# Shaping a nanobody against a response regulatory domain protein

Our target is a response regulatory domain-containing protein from an Omnitrophica bacterium.

The target sequence: MAIQYPKKILIVDDEEDVLIPLGNILRRANYIVSTTTSGEEAIKLAKANHPDLVILDIVLPGLDGGSVADMLSNDPATAHTPILFLTGILSKEEELQSKKEGGKKSGKHFMMAKPVSAEDLQEMLRKIIP

The starting nanobody, numbered sequentially along the chain: QVQLVESGGGLVQPGGSLRLSCVASGFIPNVLSANWFRQAPGKEREFVAGVKVREDTTYYADSVKGRFTVSRDDAKNTVYLQMNSLKPEDTGVYYCKRLLLEGVRQLWGQGTQVTVSS

Structure prediction before any mutation:
């Protein structure tokens, strides 16, 4: 049996009410979870801790999710880290379109609409980081 | 394509007020947020204030909280920044930004100069 270490997830959202339940879902699924409310801190954490995935709210105060994603993608230290956008502003149709489109760039740009079920989130993560 | 144009900057004395406007030249679908940034000479561009469009929630940098107010007039495709109790450290070029759902794109204006000096 091959040894497999738990995958590391960084969750970035300015609302603790989103971070806490998402973190609990993923920890119950045996992920190692770090959280932050700041886009600036998210970049520092991604460079320092090398997460296997960044779950990123698109709309953050200050350095927004679009800027964070661009900076991570353009820095060789983090360019290979996949990004899952998680937002309360997508319809289900927009979410389906983003799965077809965003996952093409080395699996970095996937999107899901909030609120997410634990089942849907875990299914998406299995696709992004098997 | 669509351009953002800031206006309303100028020279003002400490304690004064200015109202900045950011007008979009056409319709922009699915704007997620509208933000104001500023840049003083020799410094990095910094966040000032913004609004999450669908939630209609405003947020501010600590340095301007209580003095600046973001508002919108969607019929005019305009976002405003009301700046009260201005201080010399508020001096800089003010930029507006729209974050778009499509491609998670950022649309920036050209900037307007605000100078707070006695």
């Amino acid at each position: 049996m091959a040894i497999q270490y738990p995958k590391k997830i960084l969750i970035v959202d300015d609302e603790e009410d989103v971070l806490i339940p998402l973190g609990n879902i993923l920890r119950r699924a045996n992920y190692i979870v770090s959280t932050t409310t700041s886009g600036e801190e998210a970049i520092k954490l991604a460079k320092a801790n090398h997460p296997d995935l960044v779950i990123l709210d698109i709309v953050l105060p200050g350095l927004d999710g679009g800027s964070v994603a661009d900076m991570l993608s353009n820095d060789p230290a983090t360019a290979h880290t996949p990004i899952l956008f998680l937002t309360g502003i997508l319809s289900k149709e927009e979410e389906l379109q983003s799965k077809k489109e965003g996952g093409k760039k080395s699996g970095k740009h996937f999107m899901m609409a909030k609120p997410v079920s634990a089942e849907d989130l875990q299914e998406m993560l299995r696709k992004i980081i098997p | 394509q669509v351009q953002l144009v800031e206006s309303g900057g100028g020279l003002v004395q400490p304690g004064g007020s200015l109202r900045l406007s950011c007008v979009a030249s056409g319709f922009i679908p699915n704007v997620l947020s509208a933000n104001w940034f500023r840049q003083a000479p020799g410094k990095e561009r910094e966040f000032v204030a913004g609004v999450k469009v669908r939630e209609d929630t405003t947020y501010y940098a600590d340095s301007v909280k209580g003095r600046f107010t973001v508002s919108r007039d969607d019929a005019k495709n305009t976002v405003y920044l009301q700046m009260n109790s201005l201080k010399p450290e508020d001096t800089g070029v003010y930029y507006c930004k729209r974050l778009l759902l499509e491609g998670v794109r950022q649309l920036w204006g050209q900037g307007t100069q605000v100078t707070v000096s006695s």

Plausible as they may look, all the structures and binding effects here are predictions, not measurements.

## 1. R54L + G103D

The binder is changed by R54L + G103D. In CDR2, Arg54 rests against target Ile89 and hydrogen-bonds to its backbone, while Gly103 in CDR3 has no stable partner. Predicted binding shows essentially no net effect, so the starting design remains our baseline.

Leu54 trades those contacts for target Gly88, and Asp103 grazes target Lys108. Binder Leu101 picks up target Ile89, so gains and losses may cancel.

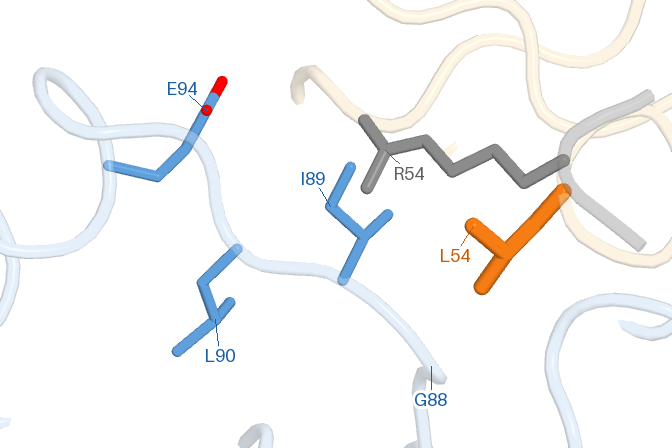
R54L near target Gly88 and Ile89, with the old side chain gray, the new one orange and target residues blue. In every panel, a dashed line is a polar contact in that particular model; only those that persist from model to model count as bonds in the text.

## 2. L32Y + K52R

Leu32, in CDR1, sits against a hydrophobic patch of target loop residues: Ile58, Val59 and Ile89. Lys52, in CDR2, touches target Val59 and forms a salt bridge with target Asp14. L32Y + K52R weakens predicted binding, and we keep the baseline.

No reliable pose emerges. Both side chains grow, so crowding is possible, but we cannot see it.

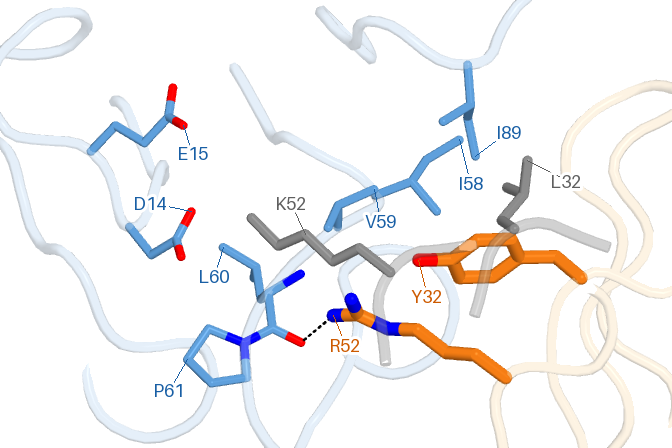
L32Y and K52R beside target Asp14, Ile58, Val59 and Ile89.

## 3. L32F + G103D + Q106L

We return to Leu32 on its hydrophobic patch and the unpartnered Gly103, and add CDR3's Gln106, which hydrogen-bonds to Ser67 and Asp70 on a target helix. The L32F + G103D + Q106L variant shows poorer predicted binding and is dropped.

Leucine cannot make glutamine's hydrogen bonds, but with the pose uncertain, no single mutation can be blamed.

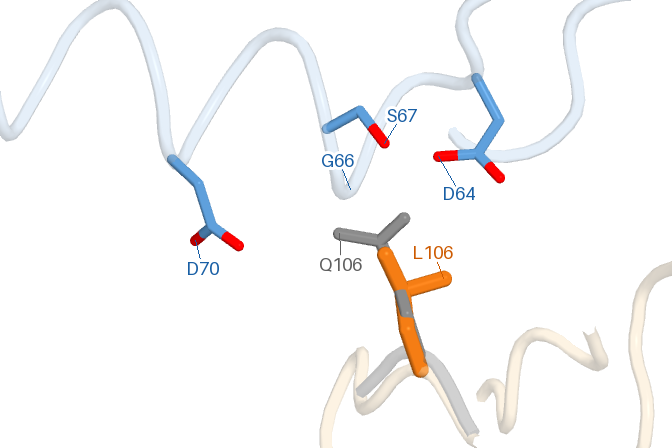
Q106L overlaid on the baseline pose, near target Ser67 and Asp70.

## 4. L32F + L101K + Q106L

The binder is changed by L32F + L101K + Q106L. Alongside Leu32's hydrophobic contacts and Gln106's hydrogen bonds, this alters CDR3's Leu101, which leans on target Leu90. The predicted result is impairment, and the baseline stands.

Again the placement is unreliable, leaving no contacts to explain the decline.

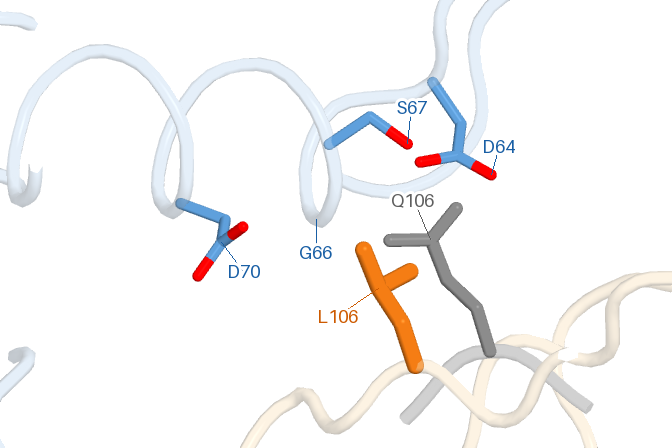
Q106L with target Gly66, Ser67 and Asp70.

## 5. K52L + Y59Q + L99D

Lys52 pairs with target Asp14, CDR2's Tyr59 lies against target Pro61, and CDR3's Leu99 touches target Ile58 and Asp64. K52L + Y59Q + L99D weakens computed binding, so we set it aside.

We have no trustworthy pose, though an aspartate next to the target's Asp64 would invite charge repulsion.

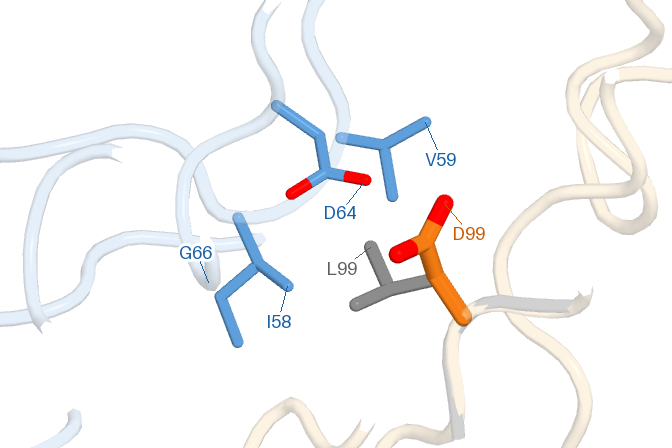
L99D overlaid on the baseline pose, near target Ile58 and Asp64.

## 6. K52R + R54N + E55T

All three mutations fall in CDR2, where Lys52 reaches target Asp14, Arg54 bonds to the backbone of target Ile89, and Glu55 brushes that same isoleucine. The K52R + R54N + E55T variant shows poorer predicted binding and is discarded.

Its position on the target is unresolved. Both variants with Arg52 fare badly, but neither tests it alone.

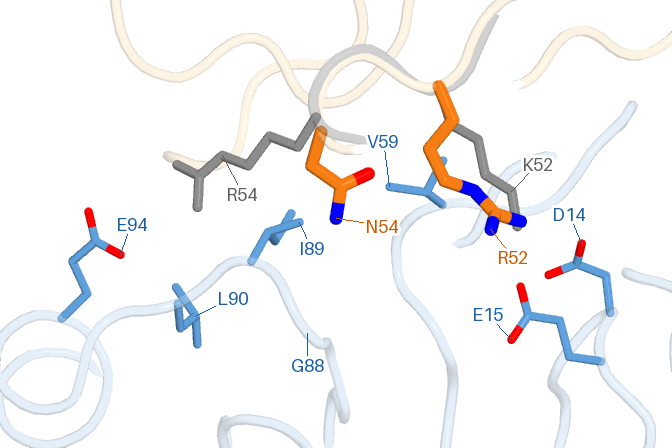
K52R and R54N overlaid on the baseline pose, near target Asp14, Val59 and Ile89.

## 7. N30G + G103D

The binder is changed by N30G + G103D. CDR1's Asn30 only skims target Glu94, and Gly103 has no lasting contact. What follows for predicted binding is enhancement, and this becomes our baseline.

Gly30 still skims Glu94, while Asp103 lightly meets target Ser106, Gly107 and His109. Such faint contacts do not explain the gain. Moving a glycine from one loop to another might change the shapes they prefer.

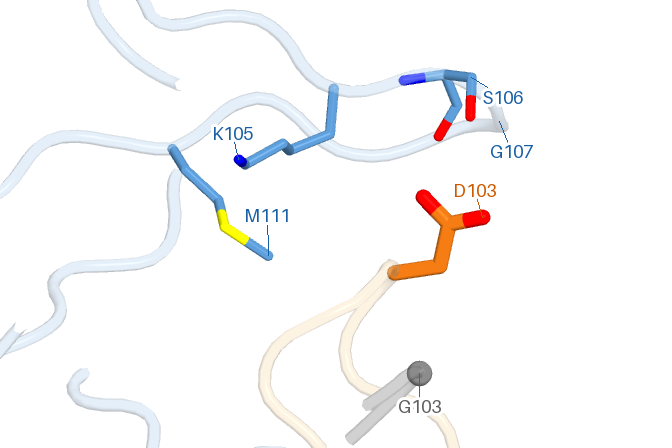
G103D near target Lys105, Ser106 and Gly107.

## 8. G30N + R54L + D103P

Gly30 and Asp103 touch the target only lightly, whereas Arg54 now adds a salt bridge with target Glu94 to its hold on Ile89. G30N + R54L + D103P greatly weakens predicted binding, and we keep the baseline.

No dependable pose is found. Leucine cannot form that salt bridge, and proline may constrain CDR3, but we cannot separate these effects.

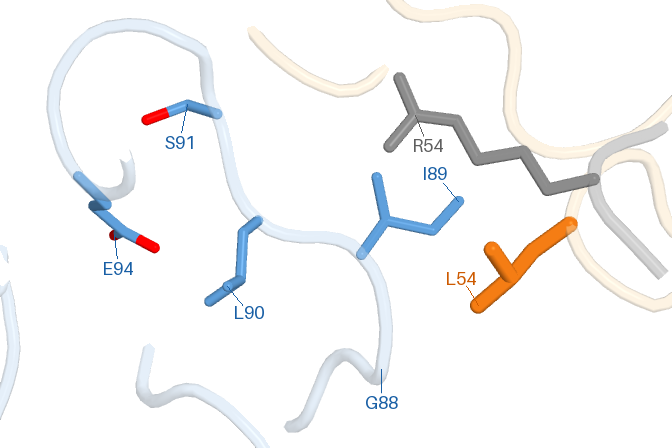
R54L beside target Ile89, Leu90 and Glu94.

## 9. L32I + D103M + V104L

Leu32 contacts target Ile58 and Val59, and Asp103 grazes the stretch around target Gly107. CDR3's Val104 nestles against target Ile58 and the strand residue Phe85. The L32I + D103M + V104L variant shows far poorer predicted binding and goes no further.

The pose is uncertain. Two swaps look conservative, but even a change in branching might spoil a close fit.

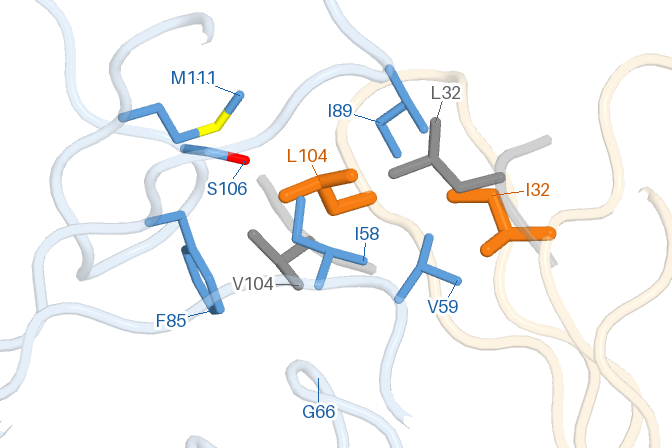
V104L and L32I near target Ile58, Val59 and Phe85.

## 10. L101F + V104M + Q106E

The binder is changed in CDR3 by L101F + V104M + Q106E. Leu101 touches target Leu90, Glu94 and Met111, Val104 touches target Ile58 and Phe85, and Gln106 bonds to the backbone of target Gly66. A large impairment is predicted, so the baseline holds.

Without a credible pose, we can only suspect excess bulk, or repulsion between Glu106 and target Asp70.

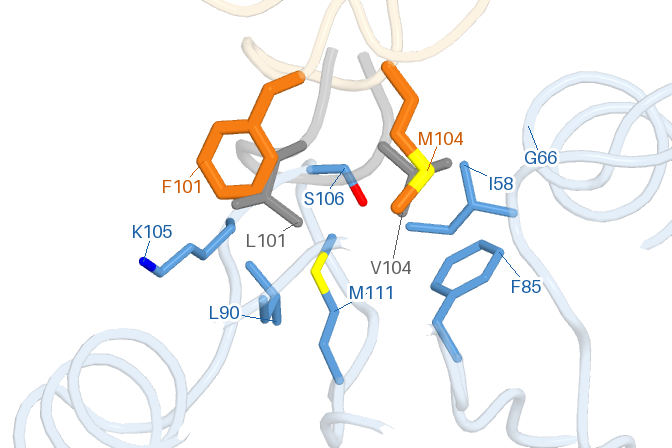
L101F and V104M near target Ile58, Phe85, Leu90 and Met111.

## 11. G30N + S33L + R54L

In CDR1, Gly30 brushes target Glu94, and Ser33 brushes target Val59 and Asp64. Arg54 engages target Ile89 and Glu94. G30N + S33L + R54L weakens modelled binding and is not kept.

Leu33 makes fuller contact with Val59 and Asp64, but Asn30 has no steady partner. Leu54 still touches Ile89, without the hydrogen bond or salt bridge, and binder Leu101 also leaves Glu94. The extra packing may not repay these losses.

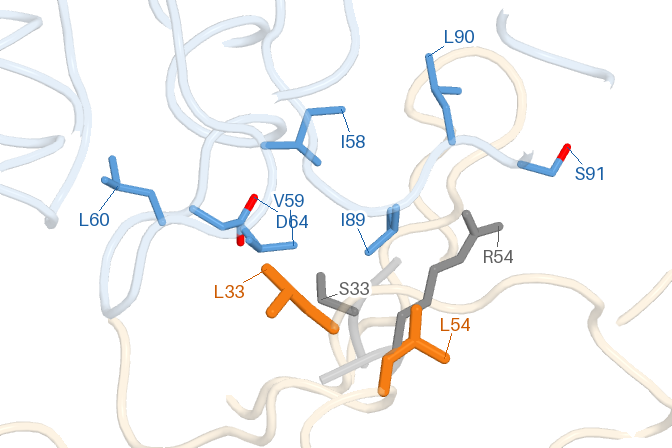
R54L and S33L with target Val59, Asp64 and Ile89.

## 12. K52W + K97R + Q106L

Lys52 pairs with target Asp14 and touches Val59 and Pro61. CDR3's Lys97 forms a salt bridge with target Asp64 and a hydrogen bond with Ser67, while Gln106 bonds to target Gly66. The K52W + K97R + Q106L variant shows better predicted binding, and we carry all three forward.

Trp52 gives up the salt bridge to lie across target Ile58, Val59 and Asp64. Arg97 preserves both polar interactions, and Leu106 rests on target Gly66 and Asp70. Broader nonpolar coverage with a retained charge pair is a plausible reason, though the credit is shared.

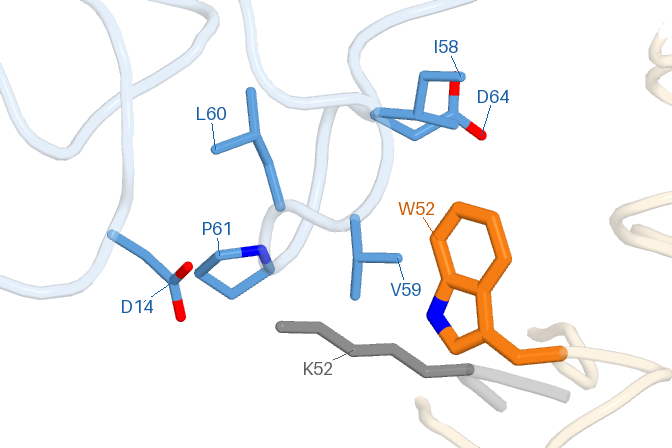
K52W near target Asp14, Ile58, Val59 and Asp64.

## 13. R97I + L101G

The binder is changed by R97I + L101G. Arg97 holds target Asp64 and Ser67, and Leu101 lies against target Leu90, Glu94 and Met111. What follows for predicted binding is severe impairment, and we keep the baseline.

Ile97 finds no stable partner, and Gly101 merely grazes target Ile89. The nanobody shifts, gaining contacts through its Asn35 and Phe37 but losing Arg54's polar interactions. Removing two anchors together probably lets it slide.

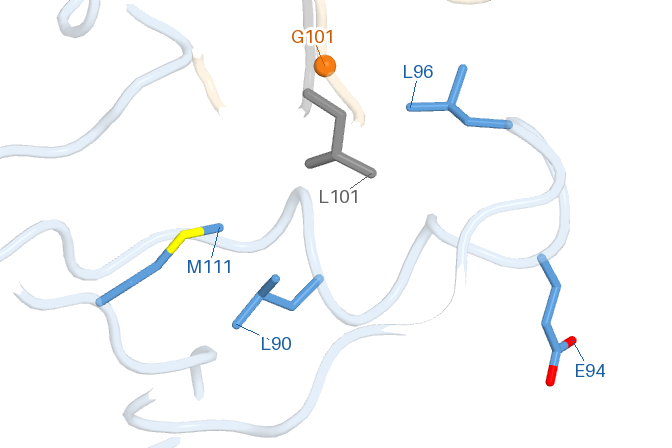
L101G beside target Leu90, Glu94 and Met111.

## 14. L32F + D103K + V104N

Leu32 touches target Ile58 and Ile89, Asp103 skims target Gly107 through His109, and Val104 sits against target Ile58 and Phe85. L32F + D103K + V104N sharply weakens predicted binding and is dropped.

The pose is unresolved. Lys103 might repel target Lys108, and polar Asn104 seems ill suited to hydrophobic neighbors.

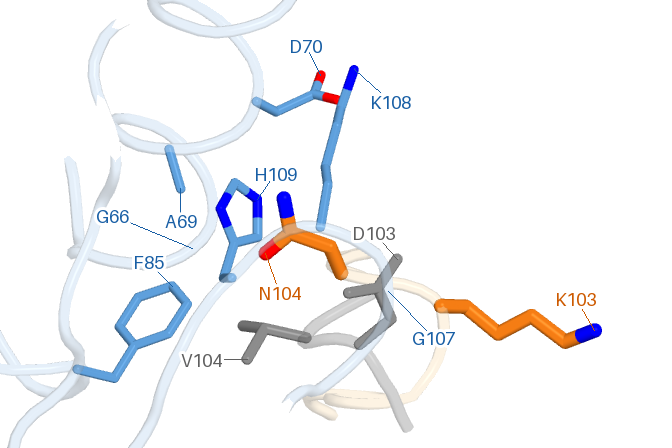
V104N and D103K near target Phe85, Lys108 and His109.

## 15. R54L + L101K

Arg54 bonds to the backbone of target Ile89 and pairs with Glu94, while Leu101 touches target Leu90, Glu94 and Met111. The R54L + L101K variant shows much poorer predicted binding, leaving the baseline in place.

Lys101 takes over the salt bridge but loses Leu90 and Met111. Leu54 has no steady contact, and binder Leu32 slips off target Ile58. The charge pair survives, but the hydrophobic contact around it seems too thin.

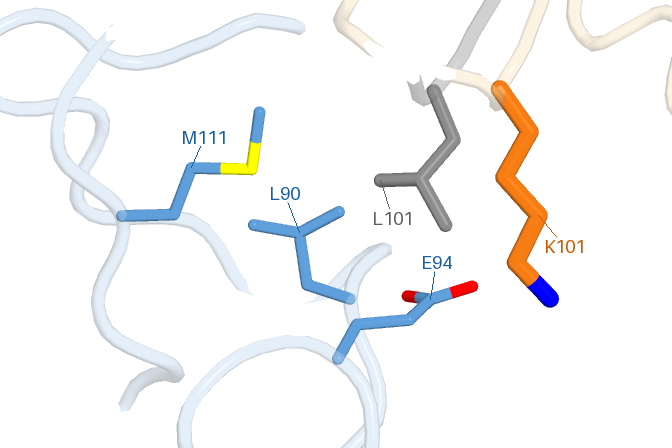
L101K with target Leu90, Glu94 and Met111.

## 16. S33A + W52K + R54L

The binder is changed by S33A + W52K + R54L. Ser33 grazes target Asp64, Trp52 covers target Ile58, Val59 and Asp64, and Arg54 holds target Ile89 and Glu94. The prediction is a large impairment, so none is kept.

We get no reliable placement. Giving up CDR2's aromatic surface and its salt bridge together may leave that loop too little grip.

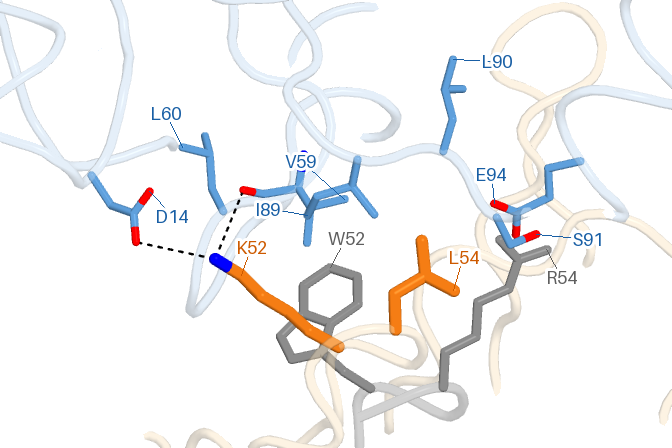
W52K and R54L near target Asp14, Val59, Ile89 and Glu94.

## 17. L32F + R54L + L101K

Leu32 touches target Ile58 and Ile89, Arg54 bonds to target Ile89 and Glu94, and Leu101 meets target Leu90, Glu94 and Met111. L32F + R54L + L101K strengthens predicted binding and becomes the baseline.

Phe32 spans target Ile58, Ile89, Leu90 and Met111. Leu54 settles against target Ile89, Leu90 and Ser91, and Lys101 pairs with Glu94. Binder Glu102 also gains a backbone hydrogen bond to target Ser106.

Now compare variant 15. The only difference is L32F, so here phenylalanine turns a large predicted loss into a gain. It probably covers the surface that Leu101 vacates, while lysine takes over arginine's salt bridge. All three earlier variants with Phe32 fare worse than their baselines, so its value appears to depend on the accompanying mutations.

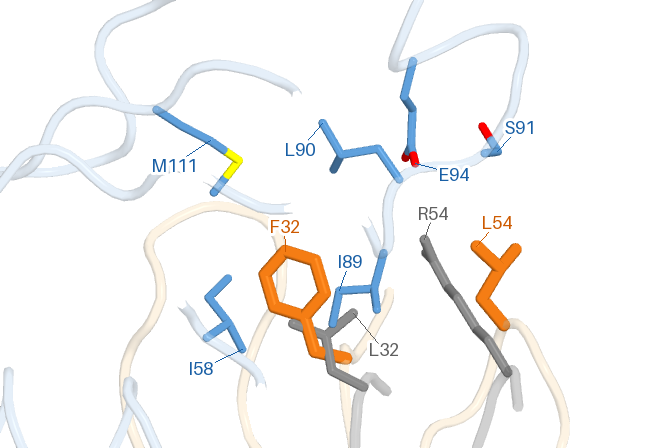
L32F and R54L against target Ile58, Ile89, Leu90, Ser91 and Met111.

## What this target wants

Variant 17 is our best design, carrying N30G + L32F + K52W + R54L + K97R + L101K + G103D + Q106L. It is predicted to bind far better than the start, with moderate confidence in its interface.

Its sequence: QVQLVESGGGLVQPGGSLRLSCVASGFIPGVFSANWFRQAPGKEREFVAGVWVLEDTTYYADSVKGRFTVSRDDAKNTVYLQMNSLKPEDTGVYYCRRLLKEDVRLLWGQGTQVTVSS

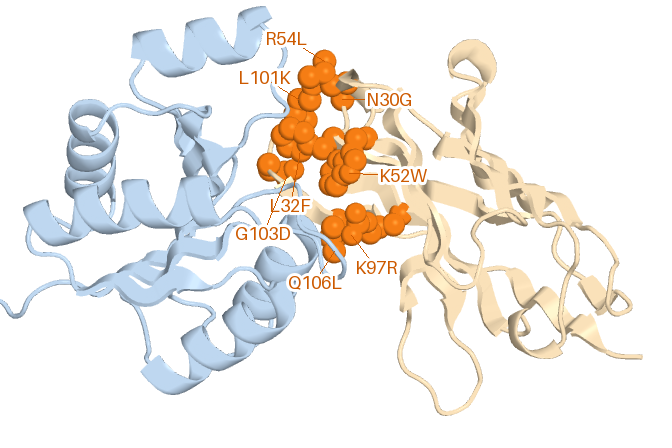
The final complex, with the target pale blue, the binder pale orange and side chains that differ from the start as orange spheres.

The predictions favor broad hydrophobic coverage of the target's loops. Aromatics at binder positions 32 and 52 cover target Ile58, Val59, Ile89, Leu90 and nearby Met111, joined by Leu54 when Phe32 is present. In CDR3, Val104 meets target Phe85, and leucines at 99 and 106 rest on the target helix at Gly66.

They also favor a positive partner for each of two target carboxylates: binder Arg97 for Asp64, and binder Arg54 or Lys101 for Glu94. Gly30 and Asp103 help as a pair, for reasons the contacts leave unclear.

The predictions discourage stripping the side-chain contacts from binder positions 97 and 101 together, or giving up Leu101's packing with nothing to replace it. Variants that put an acid at 99 or 106, or replace Val104, also fare badly, although those mutations are never tested alone.